A nanobody against a polymerase beta nucleotidyltransferase domain

The surface this nanobody covered comprised one face of a helix, a neighbouring strand and the loop beyond it, offering exposed hydrophobic side chains alongside polar groups. It belonged to the polymerase beta nucleotidyltransferase domain-containing protein of Candidatus Hakubella thermalkaliphila.

Target sequence: MRDYSRYVEAWKRRATERQKELARRKEKASRQAMELARILVHEYRVQQVYVFGSLAQDDSLLTETSDIDLAVYGLDPRLYFRALGRIQDATKFGVDLVTMESCSDSLREAILKEGRLLYDGRAKGKAEAS

Starting nanobody: QVQLVETGGGLVQPGGSLRLSCAASGFTFSNAYMGWARQVPGKGLEWVSYIDPSGRTAYQDSVKGRFTISRDNAKSTVYLQMNSLKPEDTAVYYCATHDVLSSRGGPSMSWGQGTQVTVSS

Predicted structure:
């Protein structure tokens, strides 16, 4: 007697395990994005850090080749490649680093609309009334 | 495939000038961060100059006022004009790029093969 229900249950188990794997990968990438933000803030004195791209979207797939996409405000341009190298060395994920001052208007608008703000040193100053 | 090809190196006397070129292909050049780094004999790699997609530039202090980075987006080429050259500028000069709009997941930073600059009497 062929047990068709066992075949269906095995398929469901594999699909569930794949979803758990993807969630663990996204959580790991999110933790590493926070660590990279701390490096940029403390070592390179950036004022704002955004994450954008697939890591910023709740319903996006995070593949094994997915990058951590970061955007910053306030990075000294002389230090751009040094900062990029430093954060690339701190993770096994690929890392993109965008400067909000210098990216295209369309990319800046997309980051502001769809990205997530990880750090905002400017928010403390904005709370002061004149 | 990202390719960067440097040209324009050579032997020059102190006080002379050279112009390095870096021809780029395989990515959207106008969105890229471009830079020049150099490997000085007996020292590590050091960043020399930077130009971003908006055309903003930056230089390390030892070359500021003597070197000028520029880009020609129509030719997908970055230049480094080096004036008032000194023996301490002797190095292999590398072009580097970071293309932030590639979603295919390649190396985050790509390098050229380098071009030798020798400043000697």
């Amino acid at each position: 007697m062929r047990d068709y229900s066992r075949y269906v249950e095995a398929w469901k188990r594999r699909a569930t395990e794949r979803q758990k794997e993807l969630a663990r990968r996204k959580e790991k990438a999110s933790r590493q994005a926070m660590e990279l933000a701390r490096i940029l803030v403390h070592e390179y004195r950036v004022q704002q850090v955004y994450v954008f791209g697939s890591l910023a979207q709740d319903d996006s797939l995070l593949t094994e080749t997915s990058d951590i996409d970061l955007a910053v405000y306030g990075l000294d341009p002389r230090l751009y490649f040094r900062a990029l190298g430093r954060i690339q060395d701190a993770t096994k994920f690929g890392v993109d680093l965008v400067t909000m001052e210098s990216c295209s208007d369309s990319l800046r608008e997309a980051i502001l609309k769809e990205g997530r703000l990880l750090y905002d040193g400017r928010a403390k100053g904005k709370a002061e009334a004149s | 495939q990202v390719q960067l090809v440097e040209t324009g190196g050579g032997l020059v006397q102190p006080g002379g000038s050279l112009r390095l070129s870096c021809a780029a292909s395989g990515f959207t050049f106008s969105n890229a961060y471009m830079g020049w780094a150099r490997q000085v004999p007996g020292k590590g790699l050091e960043w020399v100059s930077y130009i971003d997609p908006s055309g903003r530039t930056a230089y390390q202090d030892s070359v500021k006022g003597r070197f000028t980075i520029s880009r020609d987006n129509a030719k997908s080429t970055v230049y480094l004009q080096m004036n008032s050259l000194k023996p301490e500028d002797t190095a292999v000069y590398y072009c580097a790029t970071h293309d932030v709009l590639s979603s295919r997941g390649g190396p985050s930073m790509s390098w050229g093969q380098g071009t030798q600059v020798t400043v000697s009497s």

Every structure and binding outcome here was computed, and none was measured. Residues are numbered sequentially along each chain, without an antibody numbering scheme. Mutations were always in the binder, and each variant was built on and compared with the best design so far, the reference.

1. We began with Leu101 to Gly in CDR3, where the leucine lay against target Leu107. The predicted outcome was a steep decline in binding. Glycine only grazed target Asp96, and binder Lys64 came near the like-charged target Arg78. Losing a hydrophobic contact probably contributed.

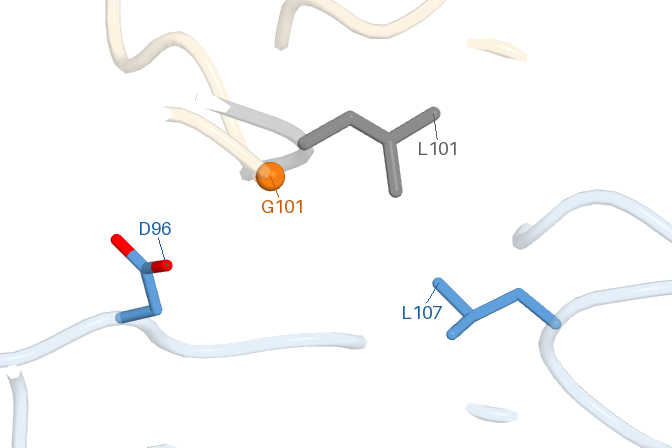
Leu101 to Gly near target Asp96 and Leu107, with the old side chain gray, the new one orange and target residues blue. Dashes in these pictures mark polar contacts in a single prediction; the text counts only contacts that most of the models share.

2. Next came Pro53 to Leu in CDR2, where proline brushed target Ser102. The computed verdict was a badly impaired binder. No reliable pose emerged, and so slight an original contact did not explain why.

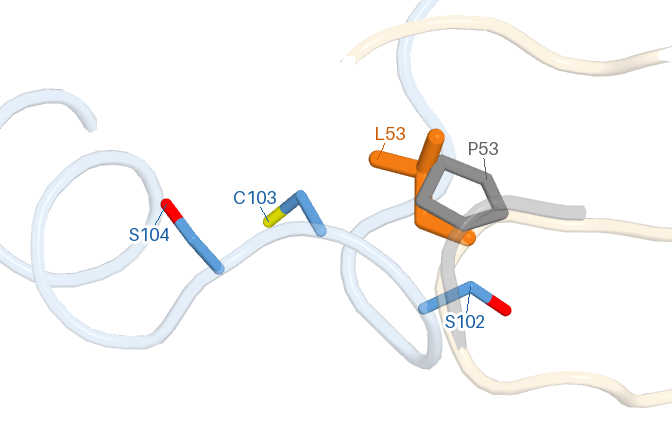
Pro53 to Leu, overlaid on the reference pose, near target Ser102 and Cys103.

3. This variant combined Tyr50 to Val, Asp52 to Asn, Ser54 to Leu and His98 to Phe. Tyr50 had covered target Pro77, Tyr80 and Phe81, while Asp52 and Ser54 met target Ser102. His98 touched target Leu84 and Asp96 and hydrogen-bonded to the Leu97 backbone. The variant was predicted to bind far worse. Its placement was uncertain; lost aromatic surface or hydrogen bonds could have been responsible.

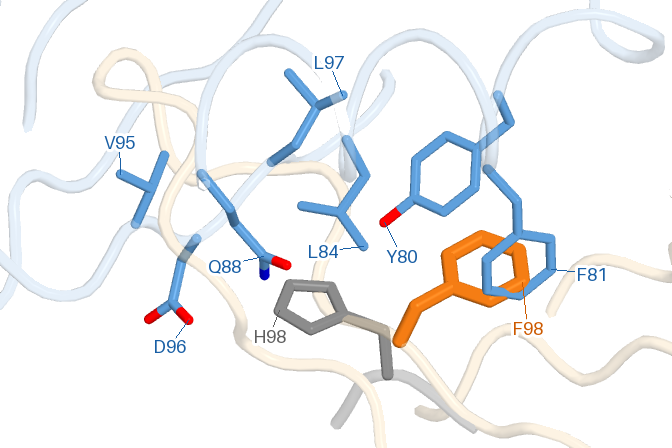
His98 to Phe, overlaid on the reference pose, near target Leu84, Asp96 and Leu97.

4. Here we had Asp52 to Phe, Thr97 to Val, Val100 to Glu and Leu101 to Tyr. The old residues had, respectively, hydrogen-bonded to target Ser102, skimmed Phe81, and rested against Val98 and Leu107. Under these mutations, the modelled interface became much weaker. No convincing complex formed, perhaps partly because glutamate brought charge to a hydrophobic contact.

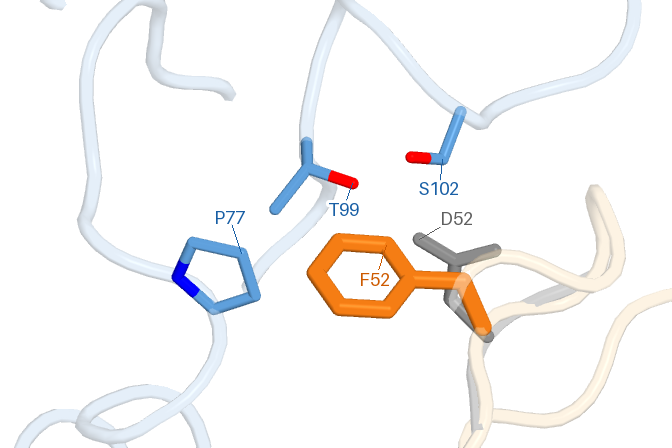
Asp52 to Phe, overlaid on the reference pose, near target Pro77, Thr99 and Ser102.

5. Ser54 to Asp came with Ala96 to Ile, Leu101 to Phe and Met109 to Asp. Ser54 had touched target Ser102, Ala96 grazed Phe81, Leu101 met Leu107, and Met109 covered Phe81 and Leu84. Versus the reference, this was probably a far weaker binder. The pose was unresolved. Burying aspartate against the oily helix face was one plausible cost.

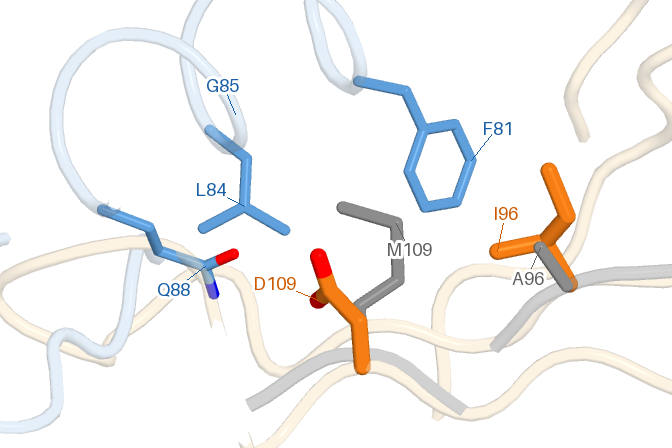
Met109 to Asp and Ala96 to Ile, overlaid on the reference pose, near target Phe81 and Leu84.

6. Tyr33 to Val changed a CDR1 residue that lay against target Tyr80 and Thr99, hydrogen-bonding to the threonine's side chain and backbone. Predicted affinity fell sharply. No dependable pose remained, presumably because valine had neither the ring's reach nor its hydroxyl.

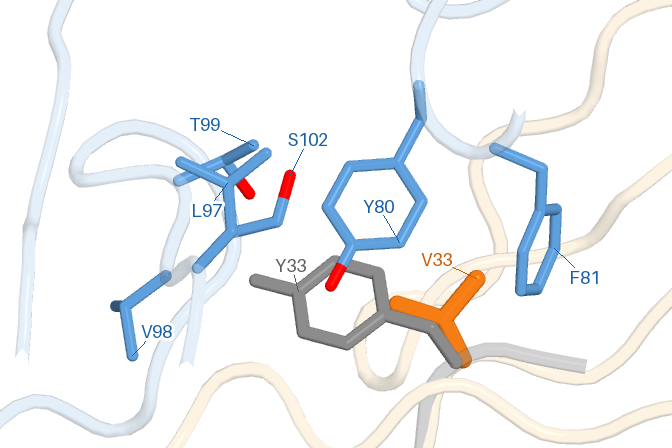
Tyr33 to Val, overlaid on the reference pose, near target Tyr80 and Thr99.

7. Tyr50 to Val was then made alone, replacing the ring that spanned target Pro77, Tyr80 and Phe81. The computed result was a large decline in binding, with no trustworthy placement. Valine was probably too short to cover this patch, which could also have sufficed to explain variant 3.

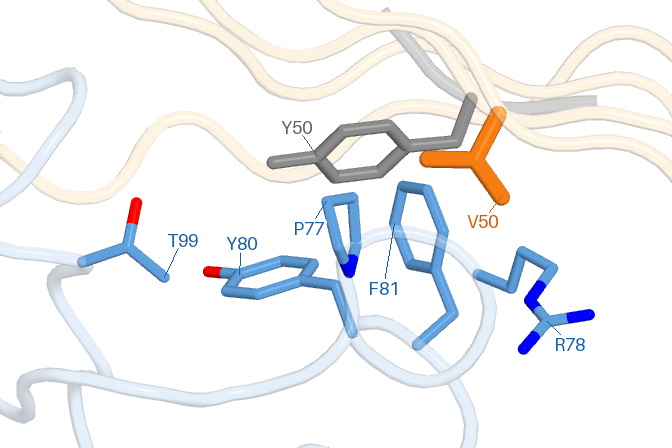
Tyr50 to Val near target Pro77, Tyr80 and Phe81.

8. This variant joined Pro53 to Leu, Arg56 to Asn, Asp99 to Ala and Met109 to Ile. Pro53 had brushed target Ser102, Arg56 skimmed Pro77, Glu101 and Ser102, Asp99 grazed Asp96, and Met109 covered Phe81 and Leu84. The predicted verdict was an improved binder, and it became the reference.

Leu53 nestled against target Ser102 and Cys103, Ile109 kept the helix contacts, Ala99 still grazed Asp96, and Asn56 had no steady partner. Binder Asp52 lost its hydrogen bond to target Ser102, while binder Tyr33 and Ser54 gained bonds to that serine, and His98 gained one to target Asp96. Removing a negative charge near Asp96 may have helped, but no mutation could take sole credit. Leu53, unfavorable alone, evidently depended on its company.

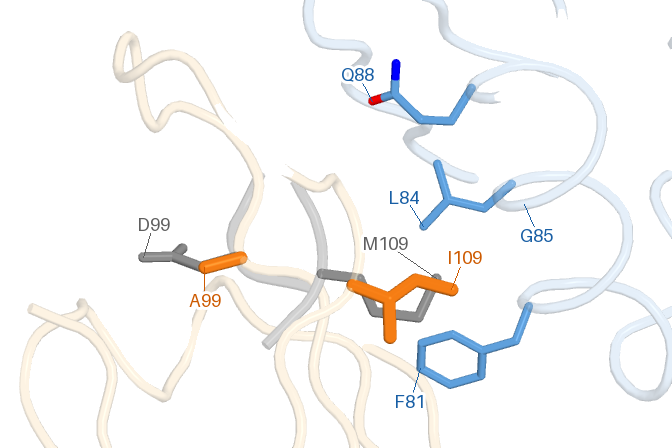
Met109 to Ile and Asp99 to Ala, shown with target Phe81, Leu84 and Gln88.

9. CDR3 received Ser102 to His, Ser103 to Gly, Gly105 to Arg and Ser108 to Gly. The first three positions had lightly touched the target around Thr65, Asp67 and Asp96. Ser108 had met target Leu84 and hydrogen-bonded to Gln88 and the Val95 backbone. The variant was expected to bind much worse. Arg105 made hydrogen bonds with target Thr65, Asp67 and Lys92, but Gly108 merely brushed Gln88, and binder His98 lost its packing with target Tyr80 and Asp96. The new bonds apparently could not repay those losses.

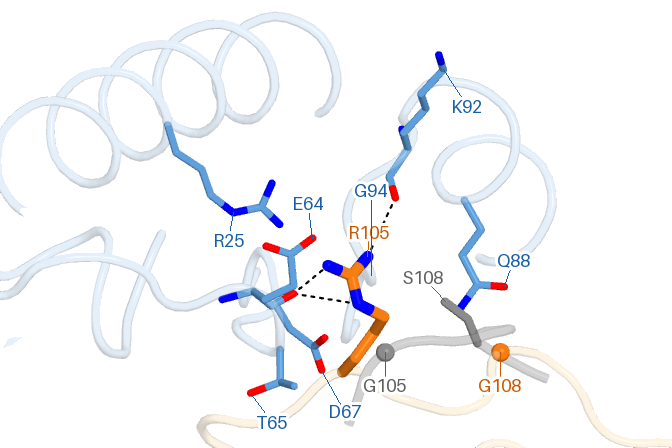
Gly105 to Arg and Ser108 to Gly near target Thr65, Asp67, Gln88 and Lys92.

10. Leu53 to Asn altered the side chain resting against target Ser102 and Cys103. With this mutation, the predicted interface weakened greatly. No clear pose emerged, suggesting that a polar amide could not replace leucine's nonpolar contact in this background.

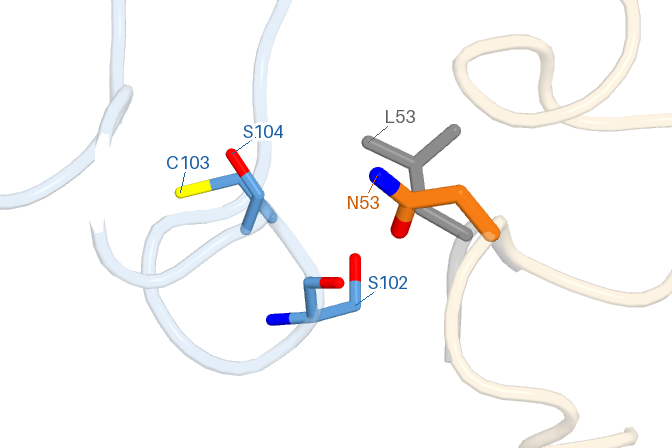
Leu53 to Asn, overlaid on the reference pose, near target Ser102 and Cys103.

11. Next were Met34 to Leu, Asp52 to Lys, Ser54 to Thr and Ser102 to Glu. Met34 had skimmed target Phe81, Asp52 and Ser54 met target Ser102, and binder Ser102 grazed target Asp67 and Asp96. Against the reference, this was predicted to be a far weaker binder. Its position was indeterminate; glutamate near those aspartates was one possible liability.

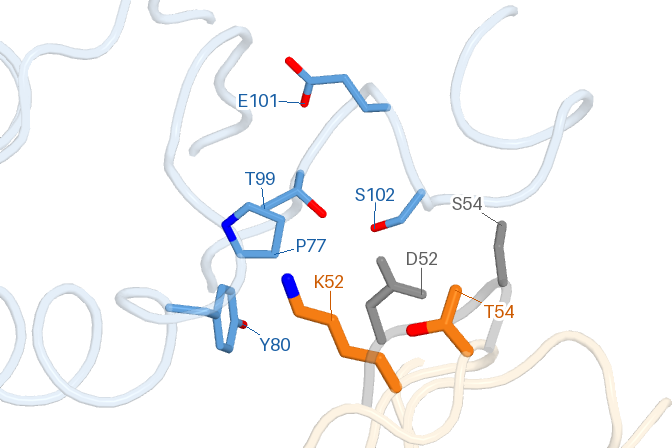
Asp52 to Lys and Ser54 to Thr near target Thr99, Glu101 and Ser102.

12. Gly35 to Asn, Thr97 to Ser, Gly105 to Ala and Gly106 to Lys changed positions that lightly touched target Phe81 (the first two), Thr65 and Gln88. Computed affinity dropped steeply, leaving no credible pose. Such faint contacts explained little, though the glycines may have allowed necessary backbone shapes.

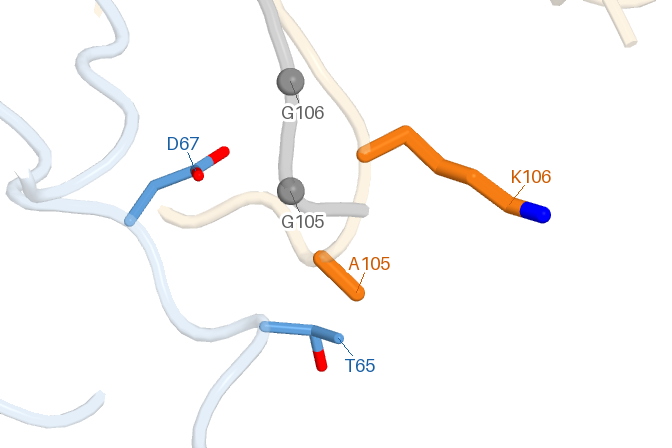
Gly105 to Ala and Gly106 to Lys, overlaid on the reference pose, near target Thr65 and Asp67.

13. Leu53 to Pro accompanied Ser54 to Gly, Ser102 to Gly and Ile109 to Val. Leu53 and Ser54 had held the target's Ser102 loop, binder Ser102 grazed target Asp67 and Asp96, and Ile109 covered Phe81 and Leu84. The predicted outcome was a severe decline in binding. The complex was poorly defined, possibly because several contacting side chains shrank together.

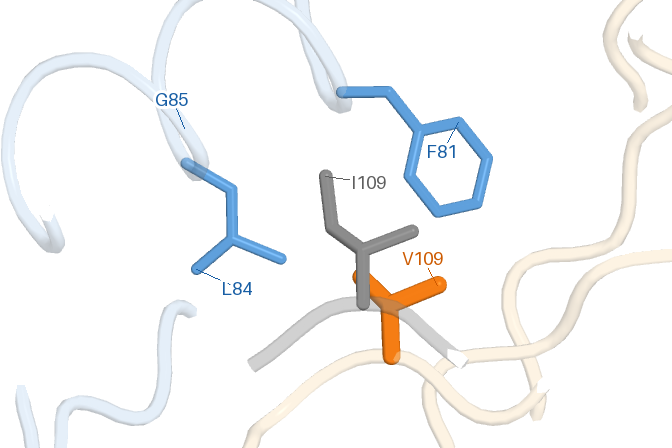
Ile109 to Val near target Phe81, Leu84 and Gly85.

14. Met34 to Phe changed a CDR1 residue that only brushed target Phe81. The modelled verdict was a better binder, and it became the reference. Phenylalanine touched Phe81 just as lightly, so the contacts did not explain the gain. This position usually faces the nanobody core, where the ring might have steadied the loop.

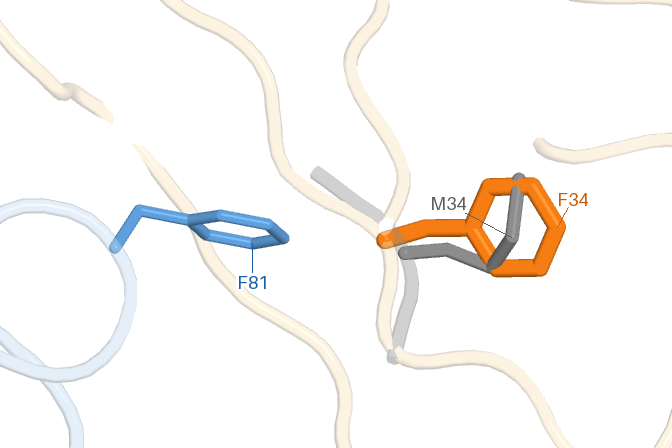
Met34 to Phe near target Phe81.

15. This variant carried Asp52 to Gln, Tyr59 to Trp, His98 to Phe and Ser102 to Lys. Asp52 had met target Ser102, His98 lay against Tyr80, Leu84 and Asp96, and Tyr59 and binder Ser102 skimmed target Arg78 and Asp67, respectively. It was predicted to bind far worse. No reliable arrangement emerged. Phenylalanine may have suited the partly polar site less well than histidine, but that mutation was never isolated.

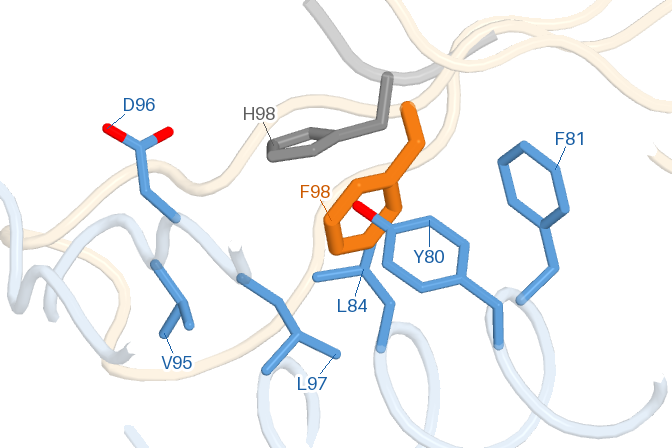
His98 to Phe, overlaid on the reference pose, near target Tyr80, Leu84 and Asp96.

16. Tyr33 to Asn came with Phe34 to Tyr, Gly35 to Ala and Leu53 to Ile. Tyr33 had contacted target Tyr80 and Phe81 and hydrogen-bonded to Thr99 and Ser102. Phe34 and Gly35 grazed target Phe81, and Leu53 met Ser102 and Cys103. Under these mutations, the computed interface became much weaker, with no settled pose. As in variant 6, losing the tyrosine was a likely cause.

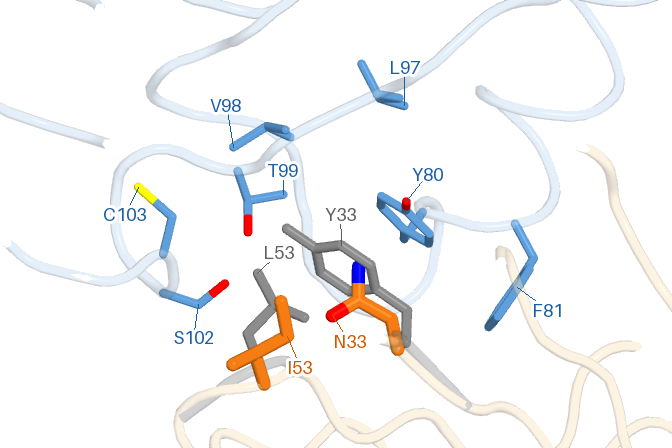
Tyr33 to Asn and Leu53 to Ile, overlaid on the reference pose, near target Tyr80, Thr99 and Ser102.

17. Ile109 to Asn replaced the side chain covering target Phe81 and Leu84. Versus the reference, this was probably a much weaker binder. Asparagine hydrogen-bonded to target Gln88 but gave up those hydrophobic contacts. Binder His98 also lost packing with target Asp96, as did Ser108 with Leu84 and Gln88. The polar bond seemed a poor exchange.

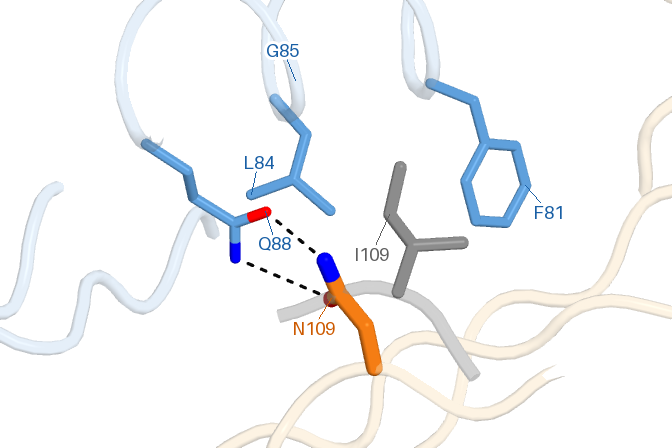
Ile109 to Asn near target Phe81, Leu84 and Gln88.

18. Gly35 to Ser was combined with Asp52 to Asn, Val100 to Leu and Ile109 to Leu. Gly35 had skimmed target Phe81, Asp52 met Ser102, Val100 touched Val98, and Ile109 covered Phe81 and Leu84. Predicted affinity went far down. The pose was uncertain, and although the mutations were conservative, their combined shapes may have fitted poorly.

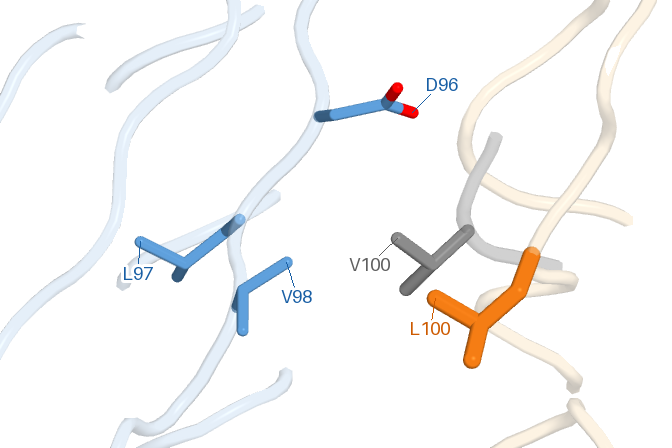
Val100 to Leu, overlaid on the reference pose, near target Asp96, Leu97 and Val98.

The best design overall was variant 14, carrying Leu53, Asn56, Ala99, Ile109 and Phe34. It had a confidently modelled interface and was predicted to bind far better than the start.

Final sequence: QVQLVETGGGLVQPGGSLRLSCAASGFTFSNAYFGWARQVPGKGLEWVSYIDLSGNTAYQDSVKGRFTISRDNAKSTVYLQMNSLKPEDTAVYYCATHAVLSSRGGPSISWGQGTQVTVSS

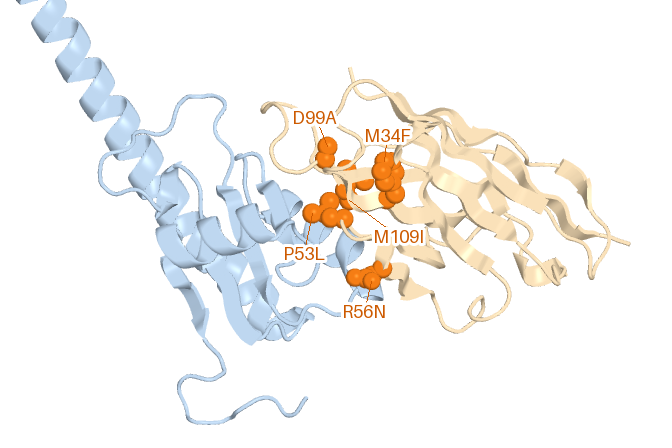
The final complex, with the target pale blue, the binder pale orange and side chains differing from the start as orange spheres.

So what did this target want? The predictions favored tyrosines at binder positions 33 and 50, covering target Tyr80 and Phe81, with Tyr33 also hydrogen-bonding to Thr99 and Ser102. They favored hydrophobic side chains at 109, against target Phe81 and Leu84, and at 101, against Leu107. Leucine at 53 suited the target's Ser102 loop only alongside its companion mutations, and phenylalanine at 34 helped, perhaps indirectly.

The best design also kept Trp47 against the target helix, Val100 against target Val98, Asp61 salt-bridged to target Arg78, and polar Ser54, His98 and Ser108, though none was tested alone. Above all, the predictions argued against shrinking the tyrosines, stripping away Leu101, or trading hydrophobic contacts at 53 and 109 for polar groups, even when a new hydrogen bond appeared.